Interviewer: What is the target, and where does the binder sit?

Designer: It is a thioredoxin-dependent peroxiredoxin from a Chitinophagaceae bacterium. The site combines a short helical stretch, strands and loops, with several basic side chains.

Interviewer: The target sequence is MLEAGDKVPMFKGIDQNGNVFDYRDHKQKKIIIFFFPKSMTPTCTTQACNLRDNYKELHKRGFTLIGISPDGSELQQKFIKTYKLPYTLISDSDAKIMNRFGVWGEKQLYGRKYEGVHRTTFVIEGRKIMHVFKRPRNKMHSEEIMAVIDNRS

Our first working design, an 88-residue minibinder, is GESEHFEDLLEEMAKAKDNEDKKDILREFLDAQWMKMKKKYEKDPNGEDGKKYKSKVNFFEEQLDILEDVNNEDQIEEILKKIAKKMQ

Structure prediction before any mutation:
């Protein structure tokens, strides 16, 4: 998994509108990338709605939000429309982006092992990872992000 | 059946190294159960078991909400007891 101090790798993806997102065009910006397992589930919805409800405060601090999941763009568009999410979602159905960040790996359900995404958030400034949340507090995620941003030194 | 998944949950919980790992295991289980019941409900909401599926959807949503605020093992055990009762 990438850690604080690491450079963000170059990547491309398809957003919820079918447009190409190329990180090369954003490498000078302040960005929060959150990786999540599956659109429309209660846990992912709690996280996404907390970020939505505090989006203006994060944007005021100069940050934009990007969510990345293995879902297809159609399900991501439904997620955005249903919950009025004001930020970009990127489809990573082949896990290429997730593998580059090191957030794709072994999980378990019903005693069976499978490969999946570990819910992880990266706070990024100018292509440098400033902080990693390996266990986001879904109800308080924007609050814990803002606490880290506001305590930068 | 459903009791088999609950026994698998208990086995995974027994291997967890701390309460945060236990919460992760519960979260995965509850989200998966929610998806299963939601799909069954949406296929036939007025069917013979529609009220039962909706009740389970609401239950799993409620437990996921409670789980986000969990701080200790006693709260985890309470969720497990409620799951056991709901899945009998």

Designer: All structures and outcomes here are computed predictions, untested by experiment.

Interviewer: The first trial puts arginine in place of Glu12, glutamate in place of Asp21, lysine in place of Arg27 and asparagine in place of Phe29. The originals contact target Gln108, Arg135, Thr43 and Tyr110, respectively. What is the net effect?

Designer: A large predicted loss in binding. The variant cannot be placed reliably, so there are no contacts to explain it.

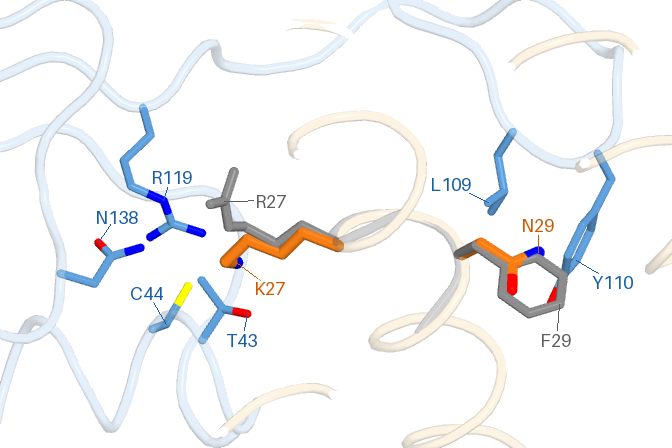
Lysine in place of Arg27 and asparagine in place of Phe29, overlaid on the earlier pose near target Thr43 and Tyr110, with old side chains gray, new ones orange and target residues blue. Only one of the repeated predictions is pictured each time, with dashes for its possible hydrogen bonds; a bond that most other predictions lack is treated as absent in the text.

Interviewer: Binder Asp8 lies against target Tyr110, and Leu64 against target Pro42. How would you judge tyrosine in place of Asp8 with phenylalanine in place of Leu64?

Designer: Unfavourable; predicted binding falls sharply. Both keep their partners, Tyr8 adding target Gly111 and Phe64 target Thr43, but binder Arg27 and Glu68 lose contacts. The rings may crowd the interface.

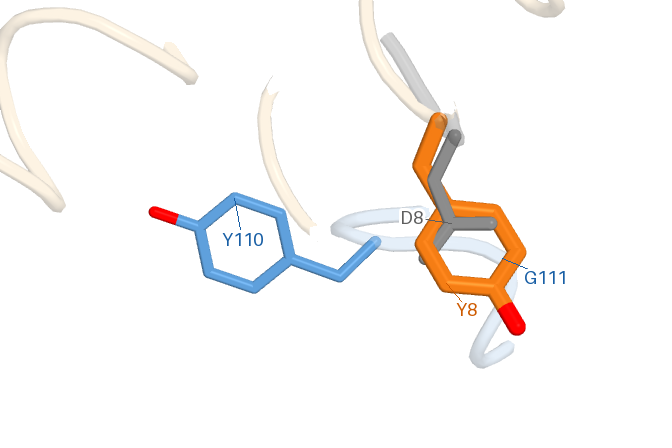
Tyrosine in place of Asp8, with target Tyr110 and Gly111.

Interviewer: Binder Glu12 touches target Gln108, while Glu28 forms a salt bridge with target Lys107 and a hydrogen bond with target Tyr114. Is aspartate in place of each worth keeping?

Designer: Yes, predicted binding improves, and both enter the working design. Asp12 hydrogen-bonds to the backbone of target Gly111; Asp28 keeps only the salt bridge. Shorter acids may fit more closely here, though neither swap can be credited alone.

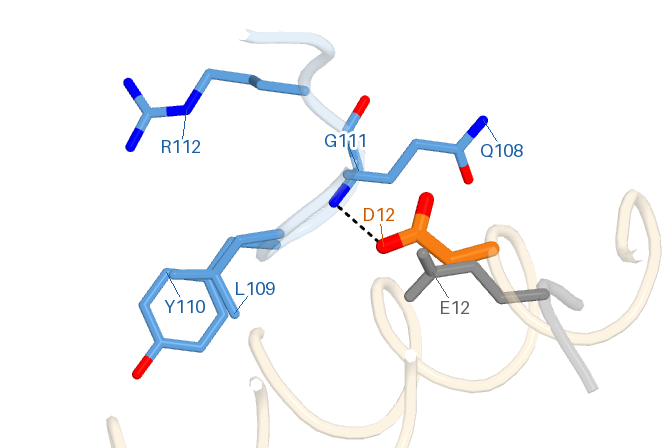
Aspartate in place of Glu12, with target Gln108 and Gly111.

Interviewer: Binder Ala32 rests on target Leu109, and Leu64 on target Pro42. True or false: leucine in place of Ala32 with tryptophan in place of Leu64 costs binding.

Designer: True, the predicted loss is large. No dependable pose emerges, perhaps because there is too little room for the added bulk.

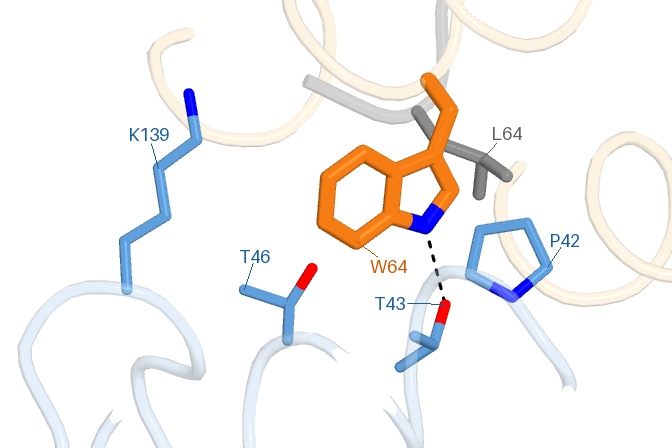
Tryptophan in place of Leu64, with target Pro42 and Thr43.

Interviewer: Binder Arg27 touches target Thr43, while Glu68 hydrogen-bonds to target Asn138 and touches Lys139 beside it. With glutamine in place of each, is binding up, down or flat?

Designer: Flat in the prediction, so neither is kept. Gln27 still touches Thr43, and Gln68 bonds to the Lys139 backbone instead, possibly offsetting the lost Asn138 bonds.

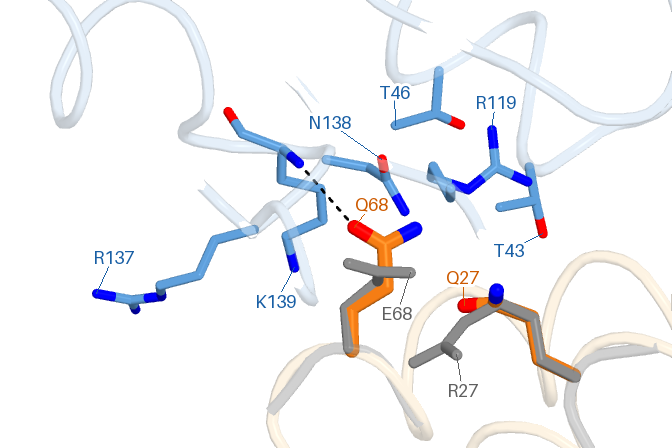
Glutamine in place of both Glu68 and Arg27, with target Thr43, Asn138 and Lys139.

Interviewer: Binder Asp12 bonds to target Gly111, and Glu68 to target Asn138. What's the verdict on glutamate in place of Asp12 with aspartate in place of Glu68?

Designer: Unfavourable, with weaker predicted binding. Glu12 keeps its bond and adds one to target Gln108, but Asp68 only touches target Lys139. It may be too short to reach Asn138, although the swaps aren't separated.

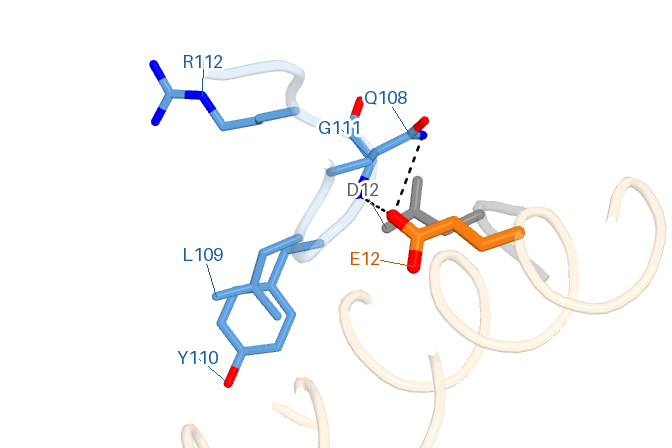
Glutamate in place of Asp12, with target Gln108 and Gly111.

Interviewer: Binder Glu20 leans on target Arg135. What is the net effect of glutamine in place of Glu20?

Designer: Essentially none is predicted, and Glu20 stays. Glutamine makes the same contact, suggesting this charge is dispensable.

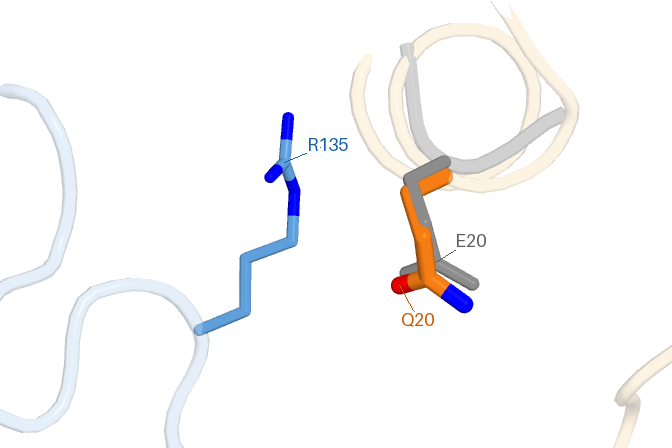
Glutamine in place of Glu20, with target Arg135.

Interviewer: Binder Ile25 has no lasting target contact, and Arg27 touches target Thr43. How do you rate glutamine in place of Ile25 with aspartate in place of Arg27?

Designer: Unfavourable; modelled binding drops steeply. Gln25 remains without a partner and Asp27 gains a hydrogen bond to Thr43, so the contacts don't explain it. Losing isoleucine might disturb the binder's own packing.

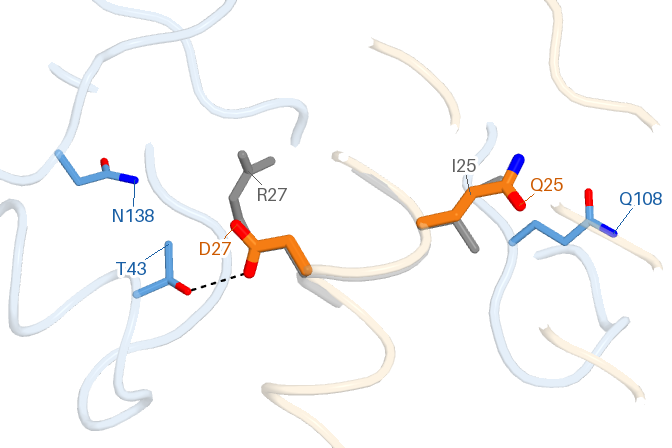
Aspartate in place of Arg27 and glutamine in place of Ile25, with target Thr43, Gln108 and Asn138.

Interviewer: Take glutamine in place of Glu20, threonine in place of Arg27, lysine in place of Gln33 and tyrosine in place of Glu68. The first two originals touch target Arg135 and Thr43; the others hydrogen-bond to target Tyr110 and Asn138. Worth adopting?

Designer: No, predicted binding declines greatly. Gln20 and Thr27 keep their contacts, but Lys33 merely touches Tyr110, and Tyr68 lies against target Arg137 and Lys139. The lost hydrogen bonds may contribute.

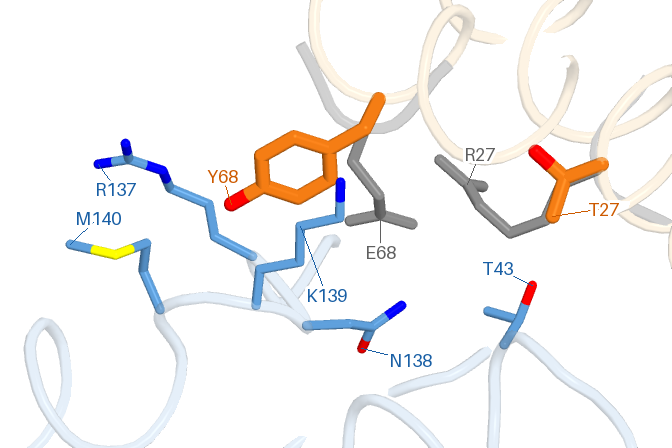
Tyrosine in place of Glu68 and threonine in place of Arg27, with target Thr43, Arg137 and Lys139.

Interviewer: Binder Asp69 forms a salt bridge with target Lys139. True or false: glycine in place of Asp69 costs binding.

Designer: False; predicted binding holds, though the working design stays as it is. Glycine makes no lasting contact, but binder Asp65 also pairs with Lys139, which may suffice.

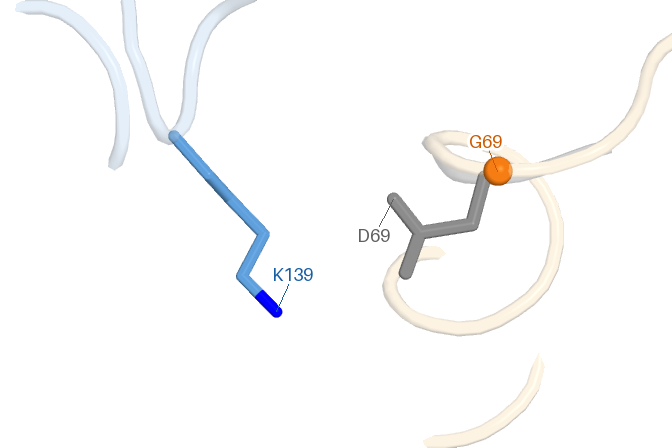
Glycine in place of Asp69, with target Lys139.

Interviewer: Now isoleucine in place of His5, valine in place of Phe29, threonine in place of Asp31 and glutamine in place of Met35. His5 and Phe29 touch target Tyr110, Asp31 hydrogen-bonds to target Thr43, and Met35 touches target Thr41. Up, down or flat?

Designer: Down, by prediction. Ile5 and Val29 still meet Tyr110, but Thr31 touches only Thr41, and Gln35 just grazes the target. Losing the Thr43 bonds is one plausible cause.

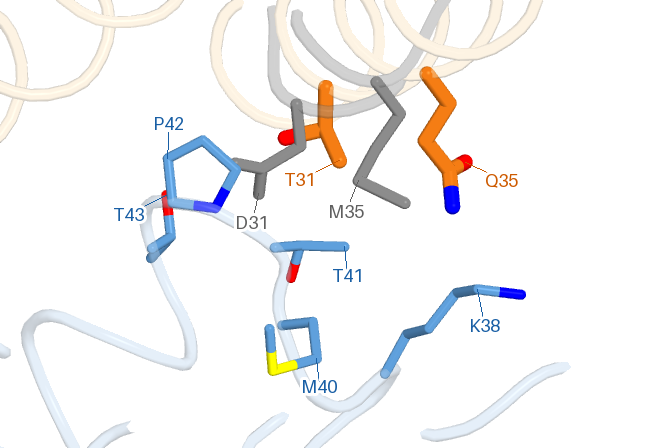
Threonine in place of Asp31 and glutamine in place of Met35, with target Lys38, Thr41 and Thr43.

Interviewer: What's the verdict on alanine in place of Leu64, which sits against target Pro42?

Designer: Favourable: predicted binding improves, and Ala64 is carried forward. It only brushes target Pro42 and Thr43, while binder Asp31 gains a hydrogen bond to target Thr41. A small residue may let its neighbours settle, consistent with the losses in both trials that had aromatics here.

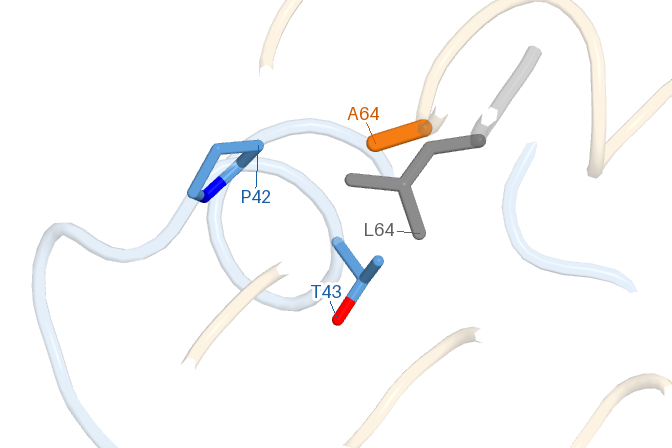
Alanine in place of Leu64, with target Pro42 and Thr43.

Interviewer: Binder Ala32 touches target Leu109. What is the net effect of leucine in place of Ala32 alone?

Designer: A net loss in predicted binding. Leucine reaches both target Leu109 and Tyr110, so the contacts offer no clear reason; the spot may be too tight.

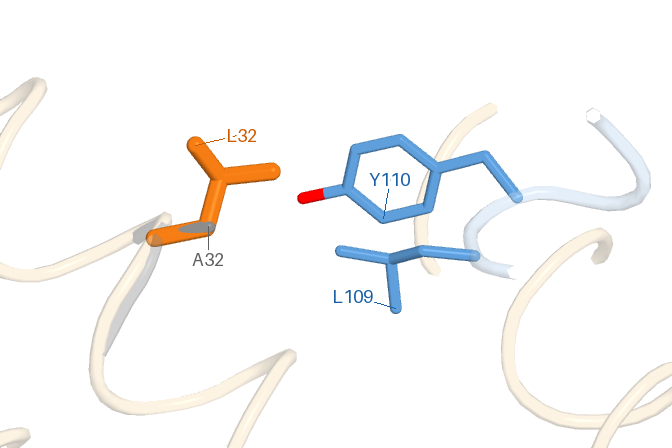
Leucine in place of Ala32, with target Leu109 and Tyr110.

Interviewer: Consider arginine in place of His5, glutamate in place of Gln33, methionine in place of binder Lys38 and aspartate in place of Ser55. His5 touches target Tyr110, Gln33 hydrogen-bonds to it, and the others lack stable target contacts. Your verdict?

Designer: Favourable; predicted binding rises, and all four join the working design. Arg5 still touches Tyr110, Glu33 both bonds to it and lies against it, and binder Ala32 and Lys36 now meet it too. Met38 and Asp55 find no lasting partner. Enclosing the tyrosine may help, but no swap is isolated.

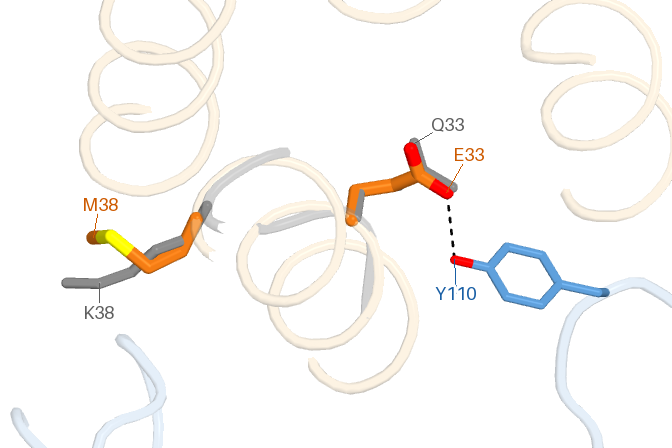
Glutamate in place of Gln33 and methionine in place of binder Lys38, with target Tyr110.

Interviewer: Suppose phenylalanine in place of Asp28, glycine in place of Glu33, leucine in place of Ala64 and lysine in place of Glu68. In order, the originals pair with target Lys107, bond to its Tyr110, graze its Pro42 and bond to its Asn138. Worth keeping?

Designer: No, predicted binding declines sharply, and no trustworthy pose remains. Removing three acids near a basic surface while restoring bulk at position 64 could be responsible.

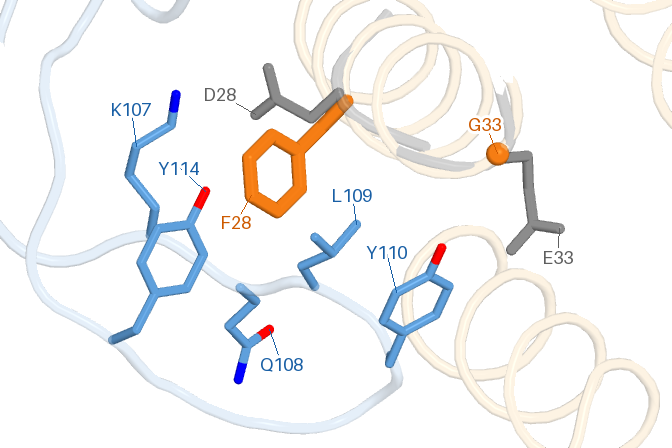
Phenylalanine in place of Asp28 and glycine in place of Glu33, overlaid on the earlier pose near target Lys107 and Tyr110.

Interviewer: Which design is best overall?

Designer: The one carrying Arg5, Asp12, Asp28, Glu33, Met38, Asp55 and Ala64. It is predicted to bind far better than the start, with a confidently modelled interface.

Its sequence is GESERFEDLLEDMAKAKDNEDKKDILRDFLDAEWMKMMKKYEKDPNGEDGKKYKDKVNFFEEQADILEDVNNEDQIEEILKKIAKKMQ

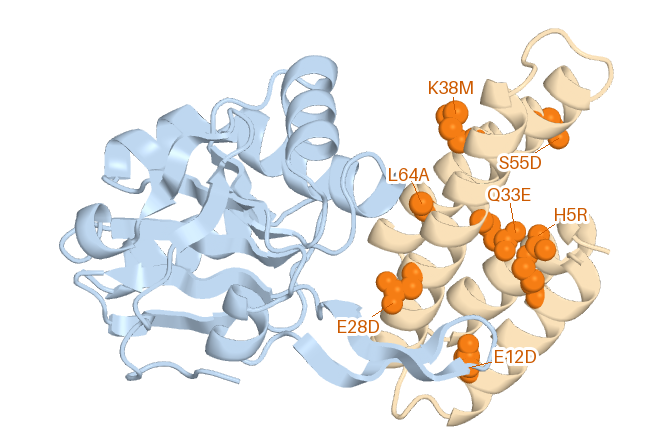
The final complex, with the target pale blue, the binder pale orange and side chains changed from the start as orange spheres.

Interviewer: What does this target want from a binder?

Designer: The predictions favour acids facing its basic residues: binder Asp21 and Asp24 at target Arg135, Asp28 at target Lys107, and Asp65 at target Lys139. They favour hydrogen-bonding side chains of suitable length: Asp12 for the target's Gly111 backbone, Asp31 for its Thr41 and Thr43, and Glu68 for its Asn138, where glutamine also seems tolerated.

In the best model, binder Arg5, Phe29, Glu33 and Lys36 surround target Tyr110, while binder Trp34 covers target Met40 through Pro42. The charges at binder positions 20 and 69 each appear optional. The predictions favour small side chains at 32 and 64, so avoid bulk there, and be wary of combinations that strip hydrogen bonds from 31, 33 or 68, or make Ile25 or Phe29 polar.